# Engineering a minibinder against a YigZ family protein

The starting design was an 89-residue minibinder set against a YigZ family protein from *Corynebacterium poyangense*. All structures and effects on binding described here come from calculation, not experiment.

Target sequence: MYSCPAENFRGSCEWEVQRSRFICVIGRIQSEKEARQFIDTVRREYPDARHHCHAFIVHSTDAQPRAYSSDDGEPAGTAGRPMLDVLQGSGLQDVVVVVVRYFGGIKLGTGGLVKAYSHSVTLGLELVPRVIRSRQNLYRVEIAHASAGKYQAEFRARGLNIIEVKYEEAVRLLLACAPEEEDYVRNLVAAVTQGEHDVVEAGQRWVDIPEETPVRG

Starting design: MPRRPKQRFDPGVTFSLDDLFAAFRAYARQRGRRLDLDDPANRRRLINAFYAEYQRLRRENPDDAGATLAALLARVRARAEALVERLLA

Predicted complex (target, then binder):
Amino acid sequence: MYSCPAENFRGSCEWEVQRSRFICVIGRIQSEKEARQFIDTVRREYPDARHHCHAFIVHSTDAQPRAYSSDDGEPAGTAGRPMLDVLQGSGLQDVVVVVVRYFGGIKLGTGGLVKAYSHSVTLGLELVPRVIRSRQNLYRVEIAHASAGKYQAEFRARGLNIIEVKYEEAVRLLLACAPEEEDYVRNLVAAVTQGEHDVVEAGQRWVDIPEETPVRG
Amino acid sequence: MPRRPKQRFDPGVTFSLDDLFAAFRAYARQRGRRLDLDDPANRRRLINAFYAEYQRLRRENPDDAGATLAALLARVRARAEALVERLLA
């Protein structure tokens, strides 16, 4: 499992230092292709900026996350790598950040640029809602339309994760759980439906689950 | 002197996280409680809860995302008791 931004998240943060404006745009992606599309979108939104410095991290199943950065014409090492370092320190994957800068007449110097690009990502990260992506087992349950509302309410009240509902000839529920929870899910479905519905294995999927952080520690 | 950061959820209303956190601190103090938003975990729980409400409101009002966010900011402040209790428990 791994931490990532919430589904479809995109946010931005703008700040100013020594009259220069820095705009950080940060969002969730699921592939290098999506990251590049996100960067292209930001280029079109800020077409008058000379540089669209960026960094992104893509989750890889059974491998280390893939990390990318670009100074995009800023002095070498002043933008992309500082941004990636902050992004890596966040613990997030499947995330992209783009920072644009508008010069305000006061030079920041190389060290000033490094600090400003790093700080821009730090500010952007403060806005990012997080979820855990987990590879979970899927179970399909087909129920009669007459019972669908009651059973869904009972399942949700007892903490089952219903990730998909399809209304066809019957109502098809797709339940997700951790592998160690299979017996709990099967027993609960049987109890709620009085054994009238089969629980059929339906593979595995990456599923977004809430980030649980202890209130006290 | 640096200007205060401005934040957006796209497509969204510009806001300040500092103002949001200050409002929740003030609400906790009014109830005789202290909300420790110097703790990054508490800030993260607040942001997660805030965005979850935003997504729910968007699903209920898909054609008005910008006004929806502004209404959410007001609603979250008005419903701060539940959020503060979850963060303090």

The binder's first strand lay alongside a target strand, with Lys6, Arg8 and Asp10 making backbone hydrogen bonds to target Glu14, Ser12 and Arg10, respectively. Gln7, Phe9, Phe15 and Leu17 gathered around target Leu127, on a neighboring helix. The binder's second helix covered target Pro129 with Ile47 and Tyr51. Below, residues belong to the binder unless assigned to the target.

## 1. K6R and A49I

Lys6 paired with target Glu14 through its backbone, while Ala49 had no steady target contact. Predicted affinity rose, and both substitutions were kept. Arg6 preserved the pairing, Ile49 made no lasting contact, and Asn48 and Gln55 each lost a hydrogen bond. The contacts do not explain the gain.

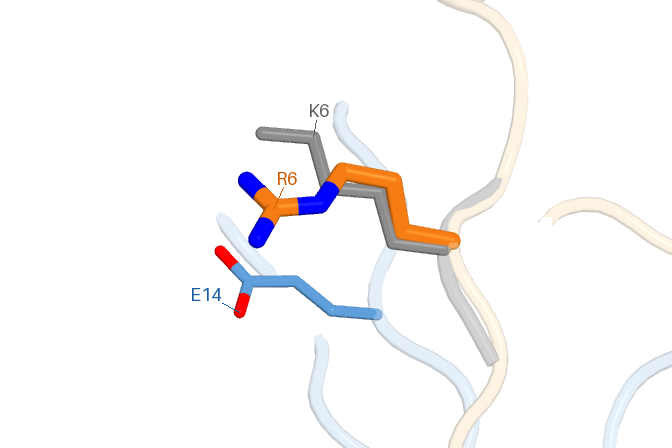
K6R near target Glu14, with the old side chain gray, the new one orange and target residues blue. Dashes in these pictures mark polar contacts in a single prediction; some don't hold up in repeat predictions, and the text doesn't count them.

## 2. L17W, I47F and N48E

Leu17 touched target Glu126. Ile47 and Asn48 rested on target Pro129, and Asn48 also hydrogen-bonded to the backbone of target Arg130. The calculation strongly disfavored this variant, giving no reliable binding arrangement. Larger rings may have crowded the interface, and glutamate lacks asparagine's side-chain hydrogen-bond donor.

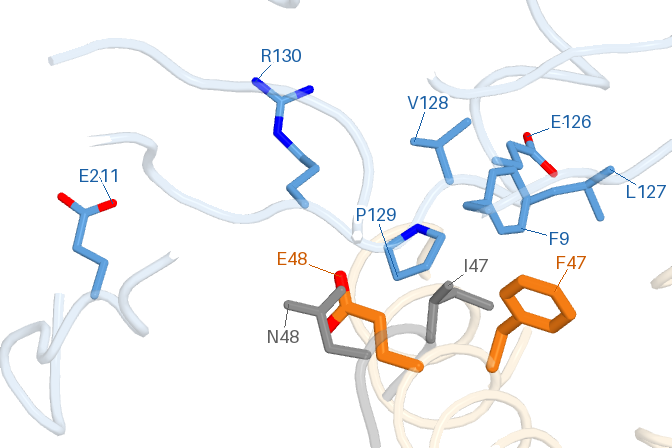
I47F and N48E near target Leu127, Pro129 and Arg130.

## 3. F15W and Y51V

Phe15 lay against target Leu127, and Tyr51 against target Ala6, Phe9 and Pro129. Predicted affinity fell sharply, and the binder could not be placed with confidence. Valine is probably too short to span Tyr51's three partners, although the bulkier Trp15 could also have been responsible.

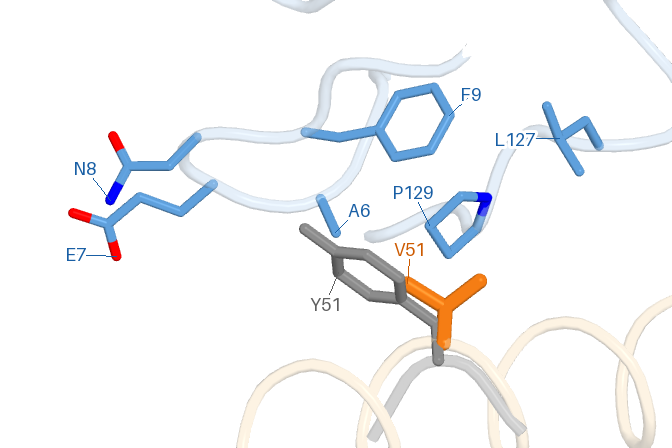
Y51V overlaid on the earlier pose, near target Ala6, Phe9 and Pro129.

## 4. R3H and Y51N

Arg3 formed a salt bridge with target Glu16, while Tyr51 covered its three nonpolar partners. This was a much poorer predicted binder. The binder shifted: His3 met target Glu14, Arg6 paired with target Ser12 instead, and Asn51 retained only target Pro129. Losing the salt bridge or the ring may have let the strand slip.

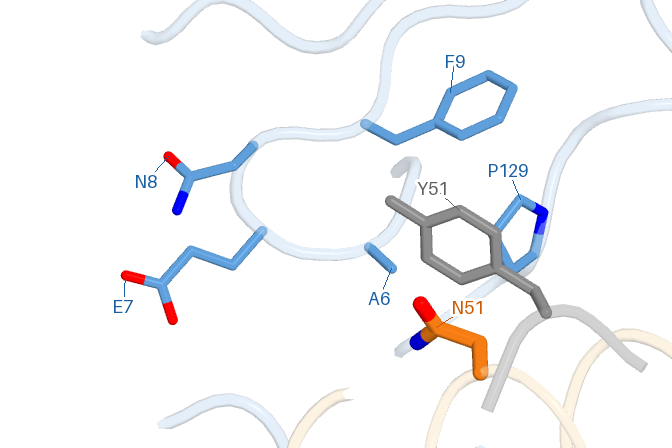
Y51N near target Ala6, Phe9 and Pro129.

## 5. Q7Y, Y27M and L69Y

Gln7 touched target Cys13 and Leu127, whereas Tyr27 and Leu69 had no steady contacts. Predicted affinity increased, making this the best design so far. Tyr7 kept both partners and added packing and a backbone hydrogen bond with target Leu123. Its ring plausibly filled the space between target strand and helix. Met27 and Tyr69 stayed off the interface, but indirect contributions remain possible.

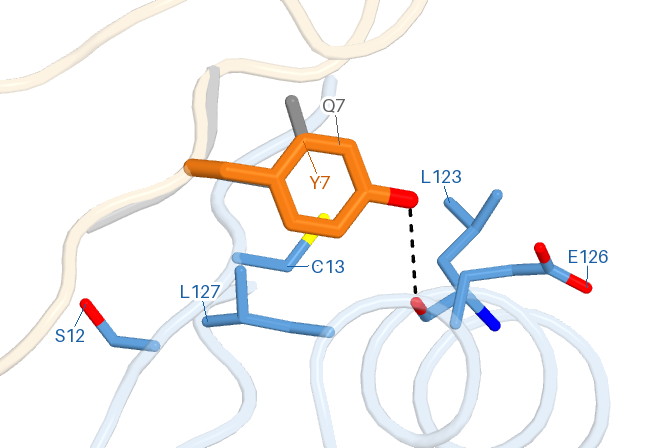
Q7Y near target Cys13, Leu123 and Leu127.

## 6. F9M, D10R and R43K

Phe9 packed against target Phe9 and Leu127. Asp10 formed a salt bridge with target Arg10, and Arg43, in the best design so far, formed one with target Glu126. The substitutions were expected to hurt considerably. Met9 kept its partners, but Lys43 lost its bridge. The binder's new Arg10 reached target Glu45 at the price of lying beside target Arg10, so repulsion may have contributed.

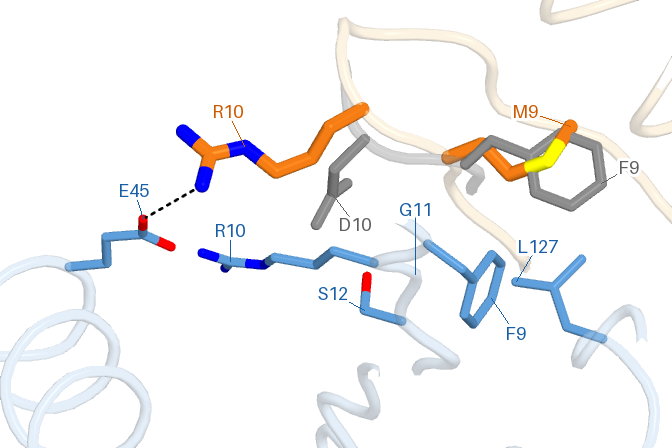
D10R and F9M near target Phe9, Arg10, Glu45 and Leu127.

## 7. P5K and R8N

Pro5 nestled against target Trp15 and Leu123, and Arg8 paired with the backbone of target Ser12. Predicted affinity decreased. Asn8 added a hydrogen bond to that serine, but Lys5 lost target Trp15, and Arg3 lost its salt bridge. Proline's rigid ring may have helped position this loop.

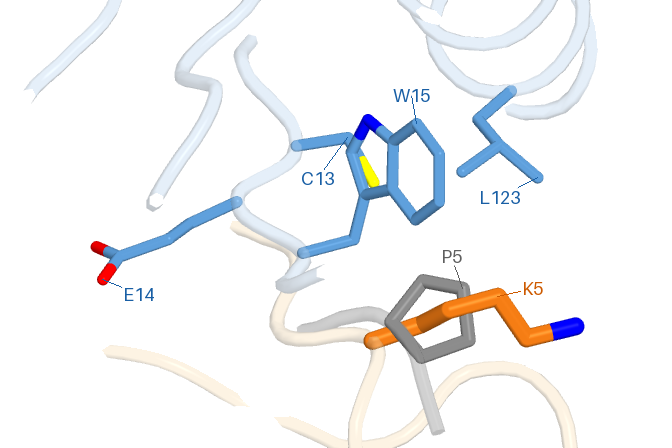
P5K near target Trp15 and Leu123.

## 8. R6K and P11F

Arg6 paired with target Glu14, and Pro11 had no steady contact. The variant was disfavored by the calculation. Lys6 maintained the pairing and Phe11 found no partner, while Asp10 lost its salt bridge. Together with variant 1, this hints at a preference for arginine at position 6, though neither variant isolated it.

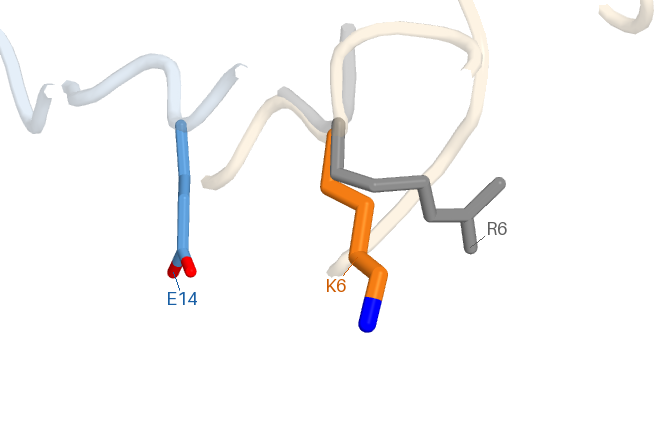
R6K near target Glu14.

## 9. Y7F, R44D and R86N

Tyr7 packed between target strand and helix, Arg44 lay against the like-charged target Arg130, and Arg86 grazed target Glu212. Predicted affinity was essentially unchanged, and the substitutions were not kept. Phe7 retained all the packing without the hydrogen bond, while Asp44 and Asn86 made no steady contacts. The ring probably mattered more than its hydroxyl, unless relief of repulsion at position 44 masked a loss.

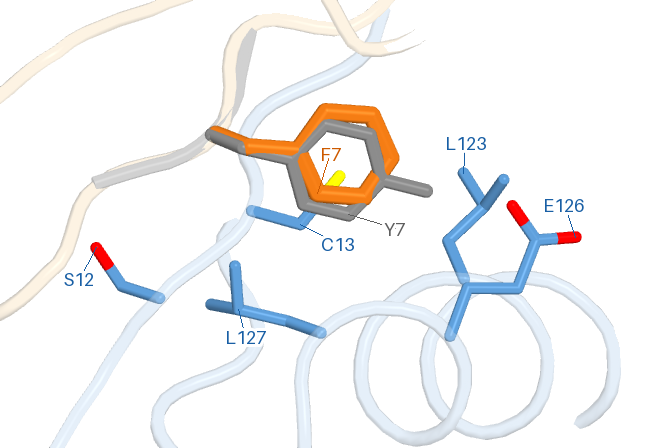
Y7F near target Cys13, Leu123 and Leu127.

## 10. R3V, Y7W and F15V

Arg3 bridged to target Glu16, while Tyr7 and Phe15 shared target Leu127. Predicted affinity fell steeply. Val3 only brushed the target, Val15 lost contact, and Trp7 moved to target Phe9 as the strand pairing slid by two residues. Tryptophan may be too large for the tyrosine's site, although two other anchors disappeared with it.

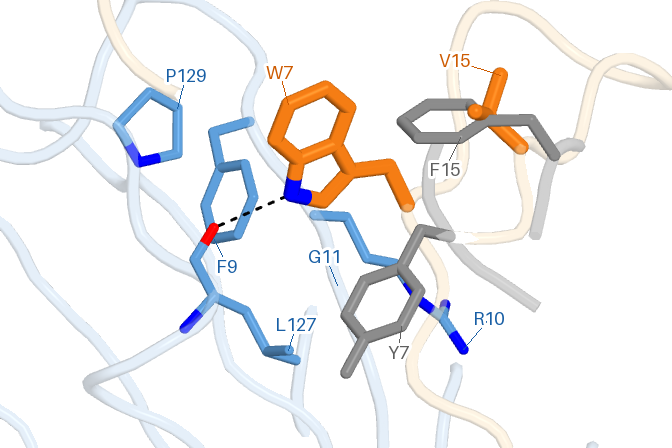
Y7W and F15V near target Phe9 and Leu127, with the old binder overlaid on the new pose.

## 11. Y7L and R44Y

Tyr7 contacted target Cys13, Leu123 and Leu127, and Arg44 contacted target Arg130. The result was a far poorer predicted binder. Tyr44 added packing with target Pro214, but Leu7 touched only target Phe9 and Leu127. Compared with phenylalanine in variant 9, leucine suggests that hydrophobicity without a flat ring is insufficient here.

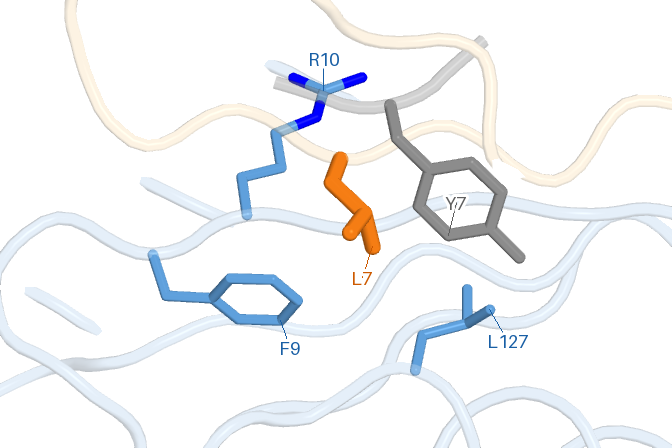
Y7L near target Phe9 and Leu127, with the old binder overlaid on the new pose.

## 12. F15M and I47Y

Phe15 and Ile47 both touched target Leu127, with Ile47 also covering target Pro129. Predicted affinity decreased greatly. Tyr47 kept its packing and hydrogen-bonded to the backbone of target Leu127, but Met15 lost contact, Phe9 left target Phe9, and Asp10 lost its backbone pairing. The reshaped hydrophobic cluster probably disturbed the adjoining strand.

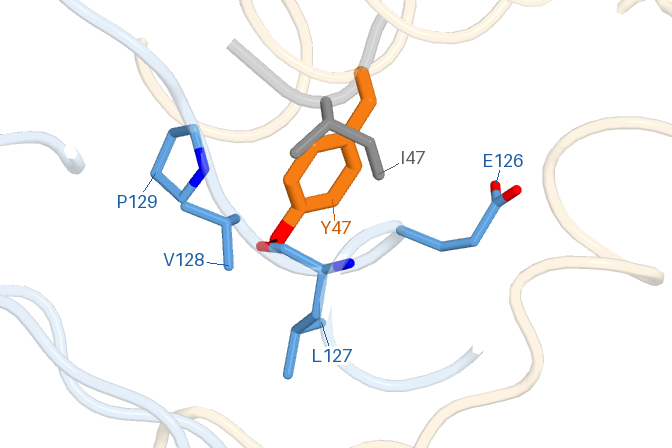
I47Y near target Leu127 and Pro129.

## 13. R8M, R44K and Y51N

Arg8 paired with target Ser12, Arg44 leaned on target Arg130, and Tyr51 covered target Ala6, Phe9 and Pro129. The calculation heavily disfavored the combination and produced no dependable complex. Loss of the Tyr51 ring, shared with variants 3 and 4, is the likeliest cause.

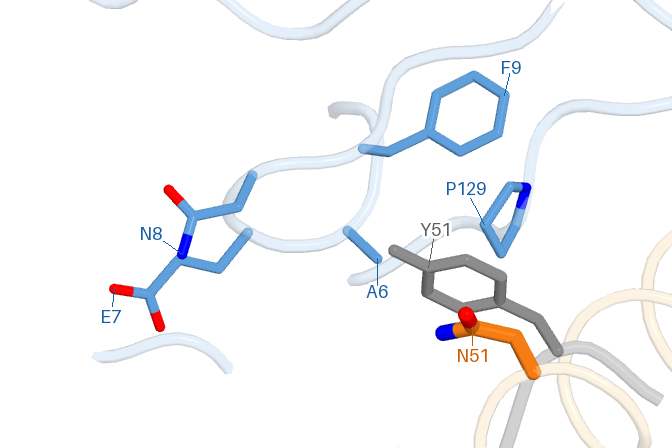
Y51N overlaid on the earlier pose, near target Ala6, Phe9 and Pro129.

## 14. Y7L, F15M and N48H

Tyr7 and Phe15 flanked target Leu127, and Asn48 bonded to the backbone of target Arg130. These substitutions were expected to hurt badly. The binder moved, leaving Leu7 with only target Leu127 and Met15 with no steady partner. His48 touched target Pro129 but lacked the hydrogen bond. Removing two rings probably loosened the central packing.

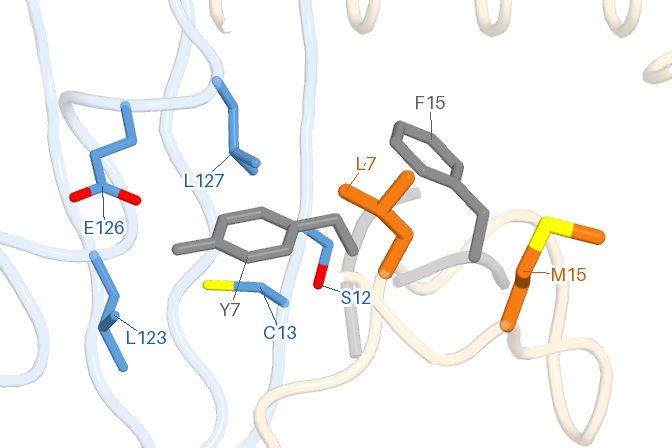
Y7L and F15M near target Cys13, Leu123 and Leu127.

## 15. R3N, L17W and F21W

Arg3 bridged to target Glu16, while Leu17 touched target Glu126 and Phe21 just reached it. Predicted affinity fell a long way. Asn3 replaced the salt bridge with a hydrogen bond, Trp17 met target Leu127, and Trp21 had no steady contact. Weaker charge attraction or crowding by the tryptophans could account for the loss.

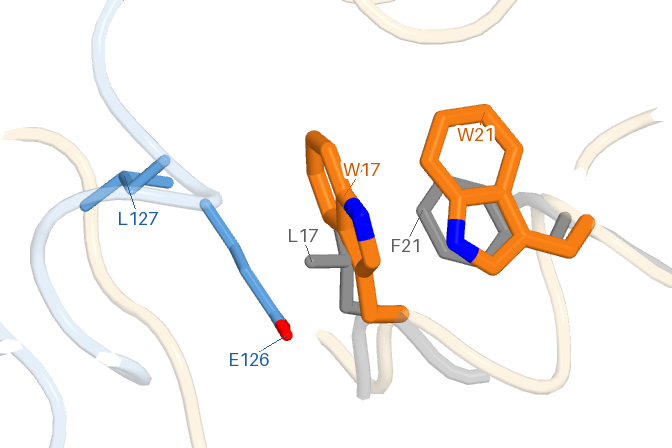
L17W and F21W near target Glu126 and Leu127.

## 16. R6Y, Y7W and I49M

Arg6 and Tyr7 held the strand against the target, and Ile49 grazed target Glu212. This was a poorer predicted binder. Tyr6 and Trp7 made only glancing contacts, with target Ser12 and Leu127 respectively, and Met49 made no steady one. As in variant 10, tryptophan seemed unable to occupy the tyrosine's site.

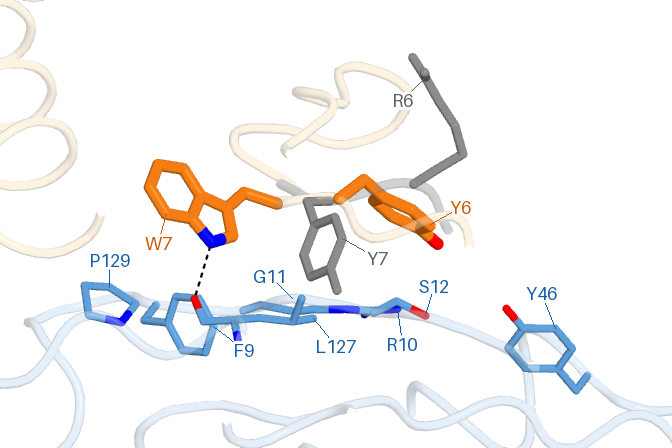
Y7W and R6Y near target Ser12 and Leu127, with the old binder overlaid on the new pose.

## 17. P2K, D10S and I49T

Asp10 engaged target Arg10 through both backbone and charge, whereas Pro2 and Ile49 had little or no target contact. Predicted affinity held about level, so the best design so far was retained. Ser10 kept the backbone bond and packing, while Lys2 and Thr49 found no partners. The salt bridge therefore appeared dispensable.

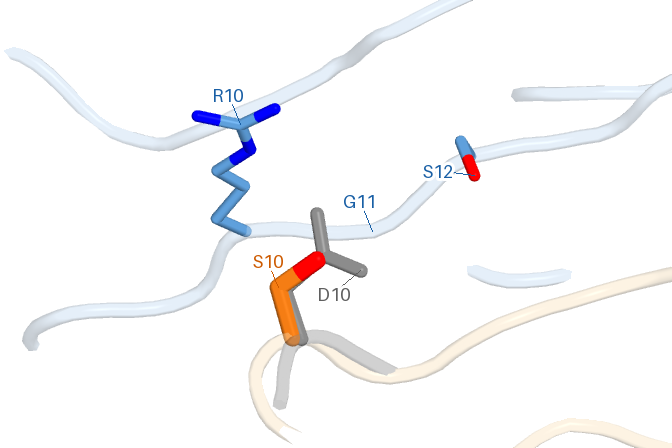
D10S near target Arg10, Gly11 and Ser12.

## 18. D18E and L57F

Asp18, in the first helix, and Leu57, in the second, had no steady target contacts. The calculation favored this variant, and both substitutions were kept. Neither new residue made a steady contact, so the interface offers no explanation. Glutamate suits helices better than aspartate and might have steadied the fold.

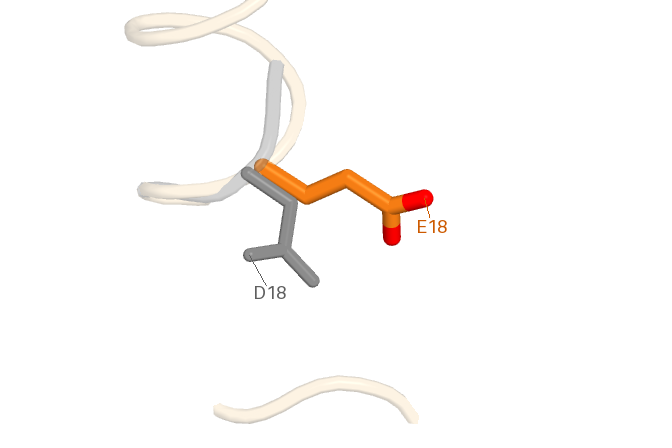
D18E, with no target residue close enough to be drawn.

## What the predictions favor

Variant 18 was the best overall, carrying K6R, Q7Y, D18E, Y27M, A49I, L57F and L69Y. Its interface was confidently modelled, and its predicted affinity was far above that of the starting design.

Final design: MPRRPRYRFDPGVTFSLEDLFAAFRAMARQRGRRLDLDDPANRRRLINIFYAEYQRFRRENPDDAGATYAALLARVRARAEALVERLLA

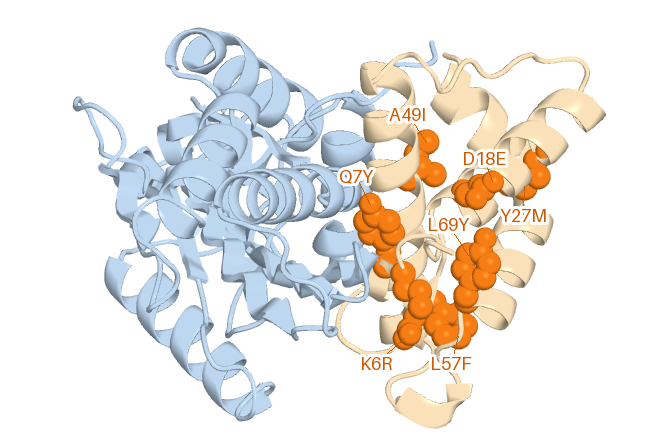
The final complex, with the target pale blue, the binder pale orange and side chains that differ from the start as orange spheres.

Because substitutions always came in groups, individual preferences remain inferences. The predictions favor a strand paired through binder positions 6, 8 and 10 with target Glu14, Ser12 and Arg10, beside a closely fitted hydrophobic cluster. Position 7 suits tyrosine or phenylalanine against target Cys13, Leu123 and Leu127. Phe9, Phe15 and Ile47 complete the cover of target Leu127, and Tyr51 spans target Ala6, Phe9 and Pro129.

At the edges, the favored designs kept Pro5 against target Trp15, Asn48 bonded to the backbone of target Arg130, and Arg3 and Arg43 opposite target Glu16 and Glu126. Position 10 accepted aspartate or serine. The predictions argue against a positive charge there, leucine or tryptophan at 7, replacement of Phe15, larger rings at 17 or 47, and small side chains at 51.